Side-chain edits in a minibinder against a DUF1508 protein

The target is a DUF1508 domain-containing protein from Flavobacteriaceae.

Target sequence: MGTLVISKKENNQYKYTYNNRKGNVIFTSNSYLSKAHCLSEINVIKRNFSIIKFIHYRTPAGKLFFKVNVNDHILGVSRKFTTPLLMEKGVNDLKNNFVNSEVLDFTEDVFSNFPEDVFSTNNI

Starting binder sequence: DEPEESDAELEALVEELAAISPPHREVARENAGRSFATIVHASLGVLSASKRRKHNRQFMRTARRGSNFDAFKVMVEGLKADAAAD

Predicted structure:
Amino acid sequence: MGTLVISKKENNQYKYTYNNRKGNVIFTSNSYLSKAHCLSEINVIKRNFSIIKFIHYRTPAGKLFFKVNVNDHILGVSRKFTTPLLMEKGVNDLKNNFVNSEVLDFTEDVFSNFPEDVFSTNNI
Amino acid sequence: DEPEESDAELEALVEELAAISPPHREVARENAGRSFATIVHASLGVLSASKRRKHNRQFMRTARRGSNFDAFKVMVEGLKADAAAD
């Protein structure tokens, strides 16, 4: 069972991450202007999970990642994976666990953020 | 999903957490079998605001250099050190 963690960015926008049971960030959402909108978007994904699409990408460095799409809207992006098998494991983790995941609020402290490890960075 | 060595390692670390102080023993008891992020959140939640900021910053720095699990190991050692100094 994974966890959905809501964090506040330095620019005062909000995002959530899906974290697997081992604490690895698998998926990072878009940014939202309010915590309420962030929570609402989690519920949109849960309600529409049967129509979710995972779109696969490759970086110039050869790493793999996916984006999550509902009704032609990209809702967020995965961590980078080194192999197709690891990426598929991440996709299956989301498919099996996202809907039943607890939602945690990490925004109660200005310095509280759930870490983005070297594998979760979405920078080029 | 498998309750592998990762789950056993987390359980061992939660036992170490429980040994630090009465508040962390309560965290360990209340969150037994819960996910990693839940346990980290609860472990920080029983600290004073200044100690929560200190440990959260160190947790974030360590995770950037490795894994979130290794960062929690470091946090537990820091919590032990704080308790010994108090």

All structures and binding effects described here are computed predictions, not measurements.

Trial 1 puts D7→H in the binder's first helix and N56→T in its fourth. Compared with the reference (the best design so far, here the start), the pair lowers predicted affinity. One edit removes a negative charge and the other trades an amide for a shorter, branched side chain. Neither design can be placed reliably on the target, so contacts cannot explain the drop.

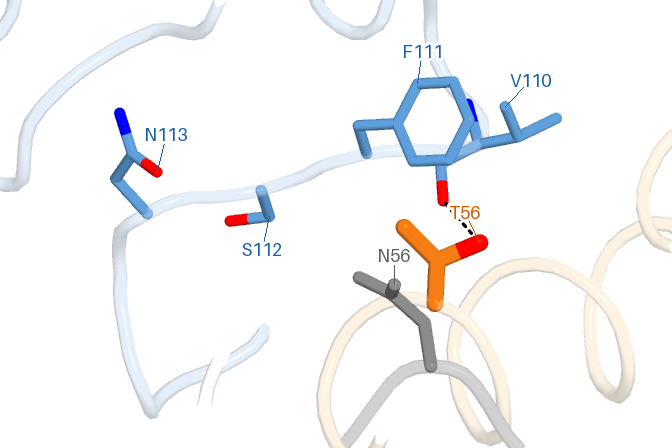
Binder edit N56→T with target V110, F111, S112 and N113; close-ups show the old side chain in gray, the new one in orange and target residues in blue. Dashes in these pictures mark polar contacts in a single prediction; the text counts only contacts that most of the models share.

With A49→Y and R53→Y installed in helix 4, the trial 2 design is expected to be an inferior binder. Two large aromatic rings replace a methyl group and a positive side chain. The binding mode remains unresolved, and both edits are dropped.

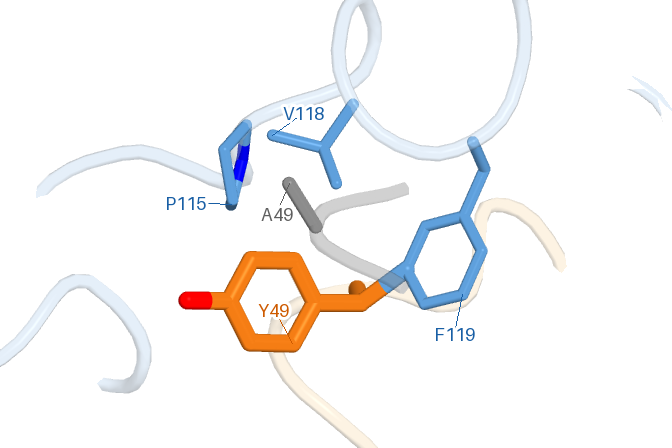
Binder edit A49→Y with target P115, V118 and F119.

Taken together, H41→Y in helix 3 and N68→P in helix 5 appear to disfavor modelled binding in trial 3. Proline can disturb a helix, but without a dependable structure of the complex, that is only a guess at the cause.

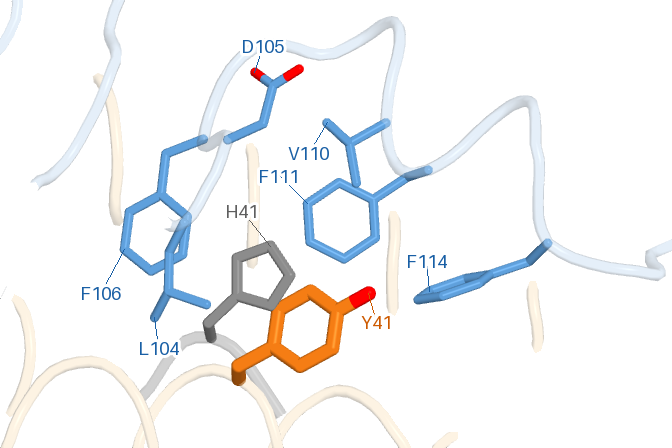
Binder edit H41→Y with target L104, D105, F106 and F111.

Owing to F36→T in helix 3 and R53→F in helix 4, the predicted complex weakens in trial 4. One helix loses an aromatic ring and the other gains one, yet the binder still has no settled position on the target. The start remains the reference.

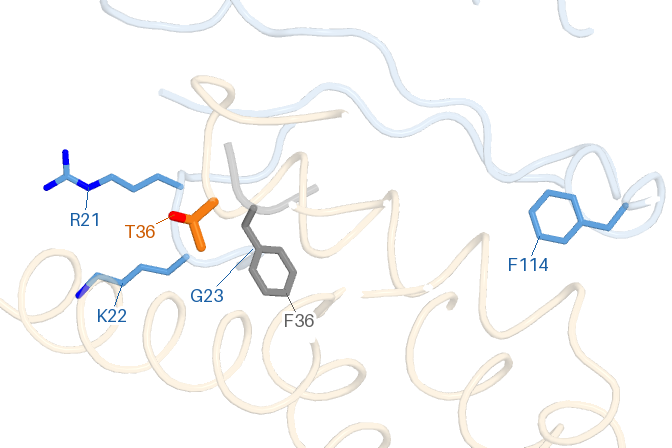
Binder edit F36→T with target R21, K22, G23 and F114.

In trial 5, the E5→P variant is predicted to perform far better against the target than the reference. The binder now has a well-defined placement, in which the backbone of its P5, in the loop before helix 1, hydrogen-bonds to target K22.

Proline restricts backbone motion, so it may hold this loop in a shape that suits the target. Removing the glutamate may also help. The edit is kept, and this design becomes the reference.

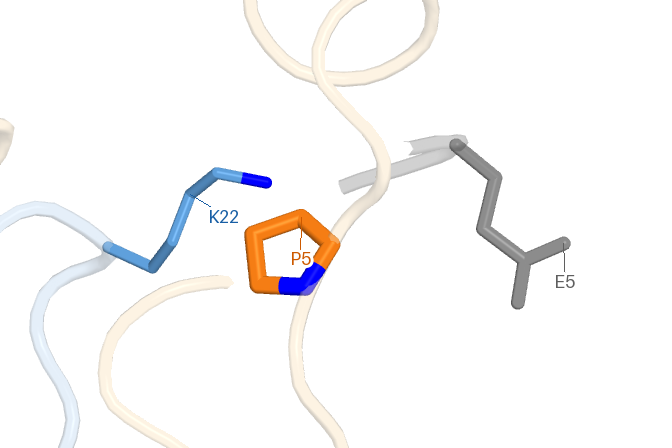
Binder edit E5→P with target K22, the old binder laid onto the new pose.

Within the binder's fourth helix, the A49→R change of trial 6 leaves predicted affinity about the same. Neither alanine nor arginine makes a consistent contact with the target here, which fits the neutral result. Binder R53 comes to rest against target E108 with no evident net benefit, and the reference keeps its alanine.

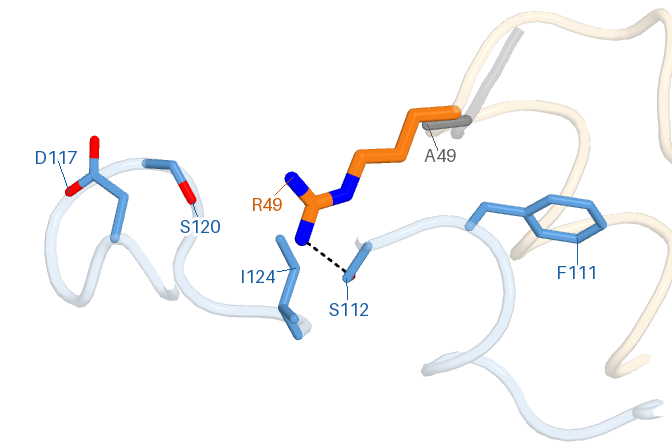
Binder edit A49→R with target F111, S112, D117, S120 and I124.

With the reference as the baseline, D1→I and H41→V sharply lower predicted affinity in trial 7. In the reference, binder D1 hydrogen-bonds to target T82, while binder H41 lies against target L104 and F106 and hydrogen-bonds to the backbone of target D105.

The variant can no longer be placed with confidence. Neither new side chain can form a hydrogen bond, and valine has less reach than histidine, so either edit could be responsible.

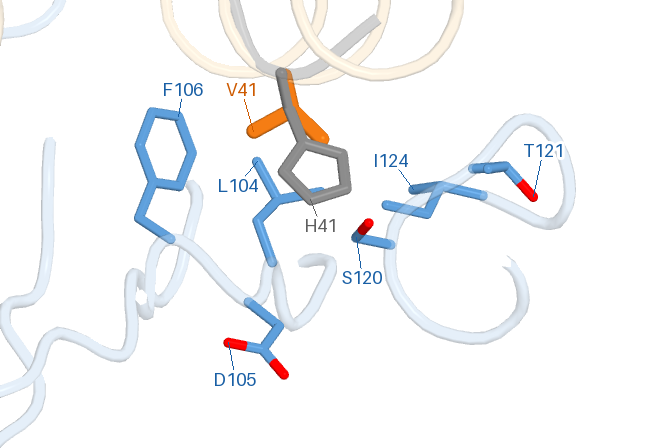
Binder edit H41→V with target L104, D105 and F106, the variant laid onto the earlier design's pose.

With T38→Y in helix 3 and F59→I in helix 4, trial 8 is expected to give a much poorer binder. Binder T38 hydrogen-bonds to target E102, whereas the bulkier tyrosine simply rests against target E102 and L104. Binder F59 sits against target F106, a ring that isoleucine only grazes.

Elsewhere, binder H41 adds contact with target D105, but binder F36 loses its packing against target K22 and G23, and binder S35 loses its hydrogen bond to the backbone of target M1. The poorer fit seems to spread beyond the edited sites.

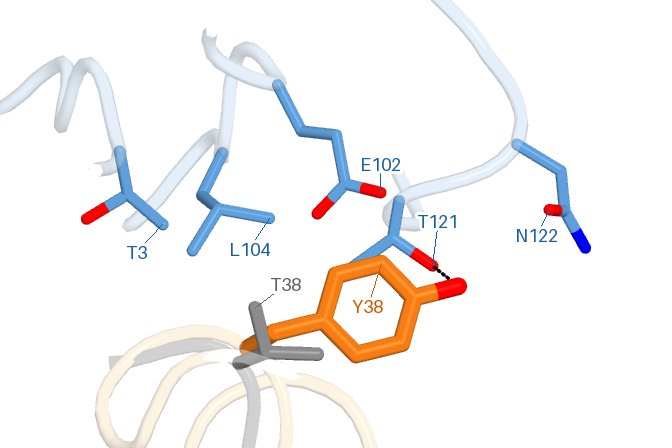
Binder edit T38→Y with target T3, E102 and L104.

Taken as a pair, S6→D in the opening loop and G45→L in helix 3 appear to strongly disfavor computed binding in trial 9. Binder position 6 only brushes target K22 before and after. Binder G45 has no regular partner, while the leucine reaches target F111.

Binder L44 and R52 also gain contacts with target F111, and binder E4 meets target N24, though the bond from binder S35 to target M1 disappears. These changes do not readily explain so large a drop, and they show that added contacts need not make a better design.

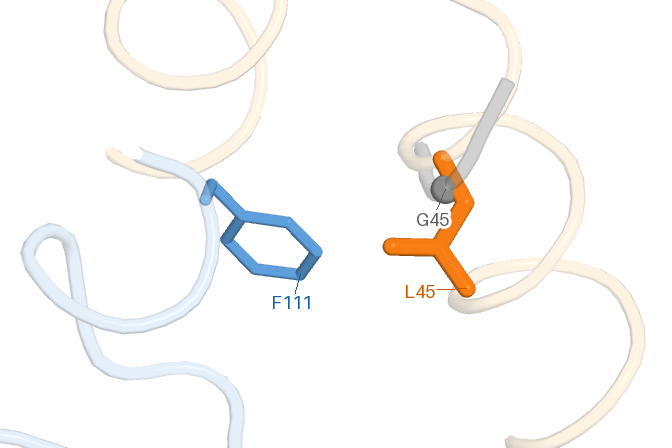
Binder edit G45→L with target F111.

Owing to E2→Q and F36→R, the modelled complex weakens greatly in trial 10. Binder E2 only skims target N24, V25 and R79. Binder F36 is more involved, lying against target K22 and G23 while its backbone hydrogen-bonds to that of target R21.

The variant has no reliable placement. A plausible cause is that arginine brings a positive charge beside the target's positive R21 and K22, although the edit at position 2 may contribute.

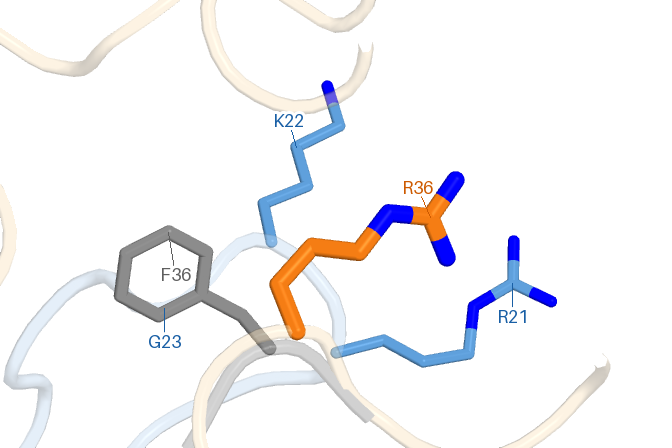
Binder edit F36→R with target R21, K22 and G23.

Against the target, the P5→A variant of trial 11 is predicted to perform worse than the reference. Alanine keeps the backbone hydrogen bond to target K22, but binder S35 loses its bond to target M1. The bond to K22 therefore cannot be all that proline offers. Its advantage over both glutamate and alanine suggests that loop stiffness matters.

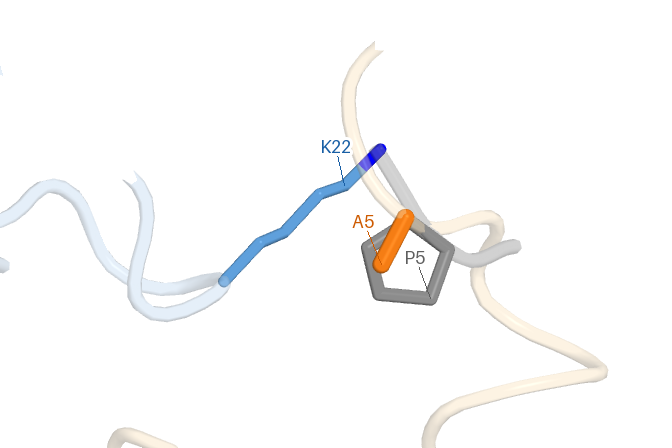
Binder edit P5→A with target K22.

Within the binder, the E2→L and L44→W changes of trial 12 decrease predicted affinity. The new leucine makes fuller contact with target R79 than glutamate does, and the tryptophan in helix 3 keeps the contact with target F106. Binder P5 and R53 also settle against target K22 and E108, respectively.

The contacts offer no clear reason for the loss. Removing a negative charge near target R79 might be costly, as might the tryptophan's bulk.

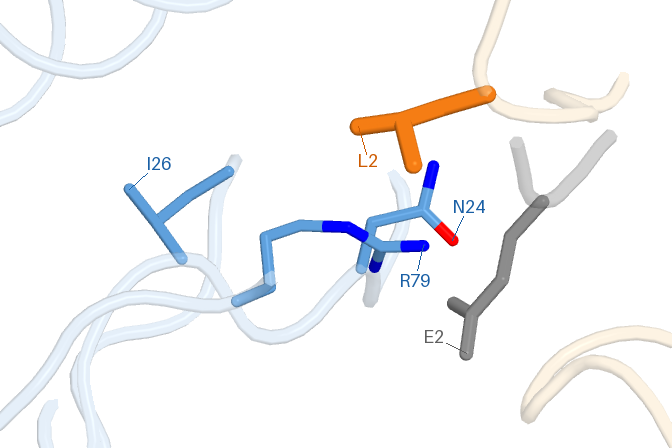
Binder edit E2→L with target N24, I26 and R79, the old binder laid onto the new pose.

Relative to the reference, the loop edits E4→Q and R34→H greatly lower computed affinity in trial 13. Binder E4 lies against target K22, while the glutamine hydrogen-bonds to target N20 and touches target N24. Binder R34 forms a salt bridge with target E102, but the shorter, mostly neutral histidine finds no lasting partner.

The binder also shifts, and its S35 lets go of target M1. The lost salt bridge is a likely contributor, though this trial does not isolate it.

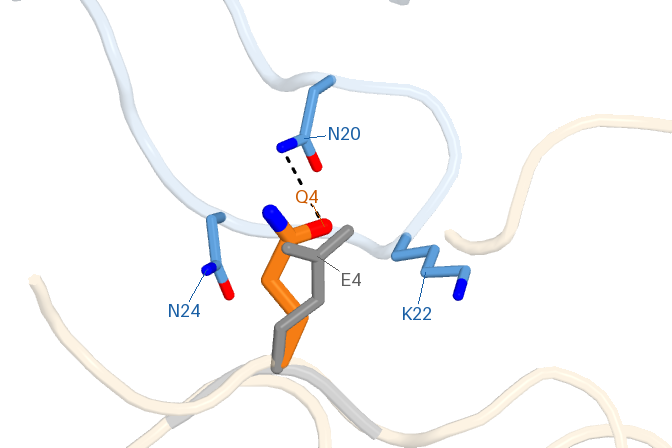
Binder edit E4→Q with target N20, K22 and N24.

With P3→N and L44→F installed, the trial 14 design is predicted to be a far inferior binder. Binder P3 lightly touches target N24, and asparagine gives up even that. Phenylalanine at 44 keeps the leucine's contact with target F106 and adds target F111.

However, the binder moves, breaking the hydrogen bonds from its S35 and N56 to the backbones of target M1 and F106. A looser loop or a ring too large for its place could account for this.

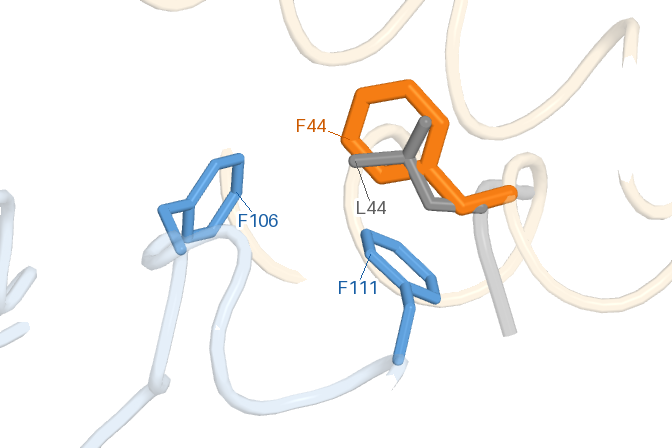
Binder edit L44→F with target F106 and F111.

Taken together, F36→L and R52→Y appear to favor modelled binding in trial 15. Leucine preserves the backbone bond to target R21 and the packing against target K22 and G23, so these contacts need no ring. In helix 4, binder R52 has no consistent partner, whereas tyrosine hydrogen-bonds to the backbone of target T107 and lies against target V110 and F111.

Binder D1, P5 and R53 also gain contact with target F81, K22 and E108, respectively. Tyrosine's ring and hydroxyl seem well matched to a greasy patch beside exposed backbone, but neither edit is tested alone. Both join P5 in the new reference.

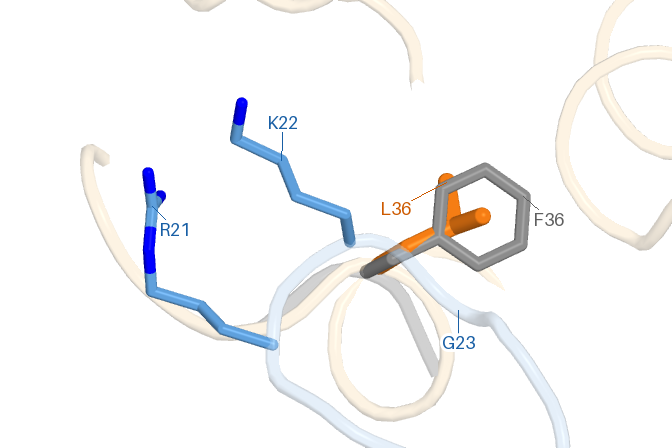
Binder edit F36→L with target R21, K22 and G23.

Owing to L10→I in helix 1 and A37→M in helix 3, the predicted complex strengthens in trial 16. Binder L10 only grazes target R21 and K22, while isoleucine sits against K22. Binder A37 reaches just target T3, but methionine extends across target T3, V5, N19 and F106.

A long, flexible, nonpolar side chain plausibly fills space that alanine leaves open, although the gain belongs to the pair. Both edits are carried into the reference.

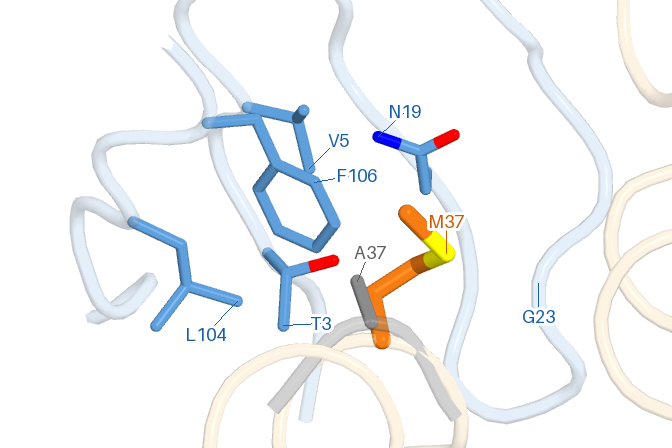
Binder edit A37→M with target T3, V5, N19, G23, L104 and F106.

In trial 17, the variant with A49→G and R64→I, both in helix 4, is predicted to perform far worse than the reference. In this reference, binder A49 touches target F111 and binder R64 forms a salt bridge with target E10.

After the edits, the binder's placement is uncertain. Glycine removes the contacting methyl group and tends to loosen helices, and isoleucine cannot pair with a charge, so either or both may be at fault. Neither is kept.

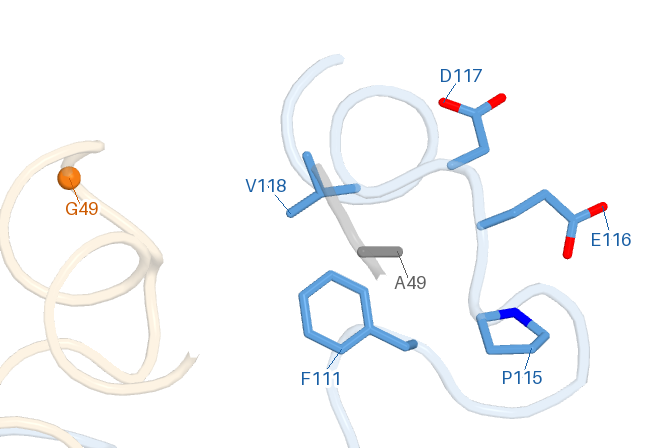
Binder edit A49→G with target F111, P115, E116, D117 and V118, the variant laid onto the earlier design's pose.

The best design overall comes from trial 16. It carries E5→P, L10→I, F36→L, A37→M and R52→Y, ranks far above the start in predicted binding, and has a confidently modelled interface.

Final binder sequence: DEPEPSDAEIEALVEELAAISPPHREVARENAGRSLMTIVHASLGVLSASKYRKHNRQFMRTARRGSNFDAFKVMVEGLKADAAAD

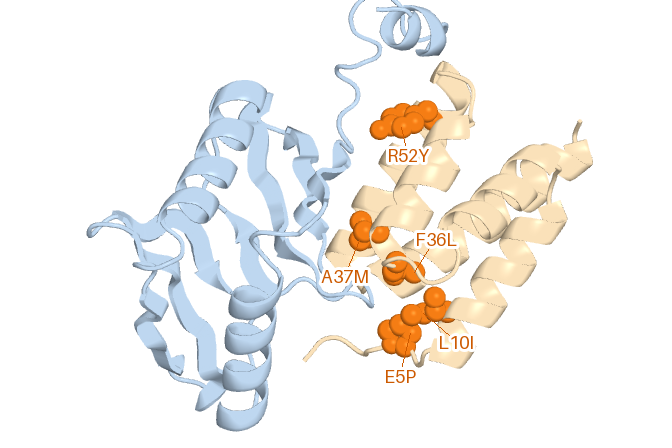
The final complex, with the target in pale blue, the binder in pale orange and the side chains that differ from the start as orange spheres.

The predictions favor a binder that surrounds target F106 with largely nonpolar side chains, here M37, V40, H41, L44, F59 and M60. Beside that core, they favor polar groups that reach the target's backbone: binder H41, N56 and Y52 bond to target D105, F106 and T107, respectively. Binder Y52 and A49 also cover target F111.

At the target's loop from R21 to G23, the preferred binder has a rigid proline at 5 and nonpolar residues at 10 and 36. Around the edges, charges are complementary, with binder E2 and D7 pairing with target R79 and R21, and binder R34, R57 and R64 with target E102, E108 and E10. Binder D1, E4, S35, T38 and N68 supply further hydrogen bonds.

The changes to avoid are less certain, since most come from paired edits. The predictions lean against a positive charge at binder position 36, bulkier residues at 38, 44 or 45, and replacements that give up the hydrogen bond of binder H41 or the salt bridges of binder R34 and R64. They favor added packing in designs that keep this polar network intact.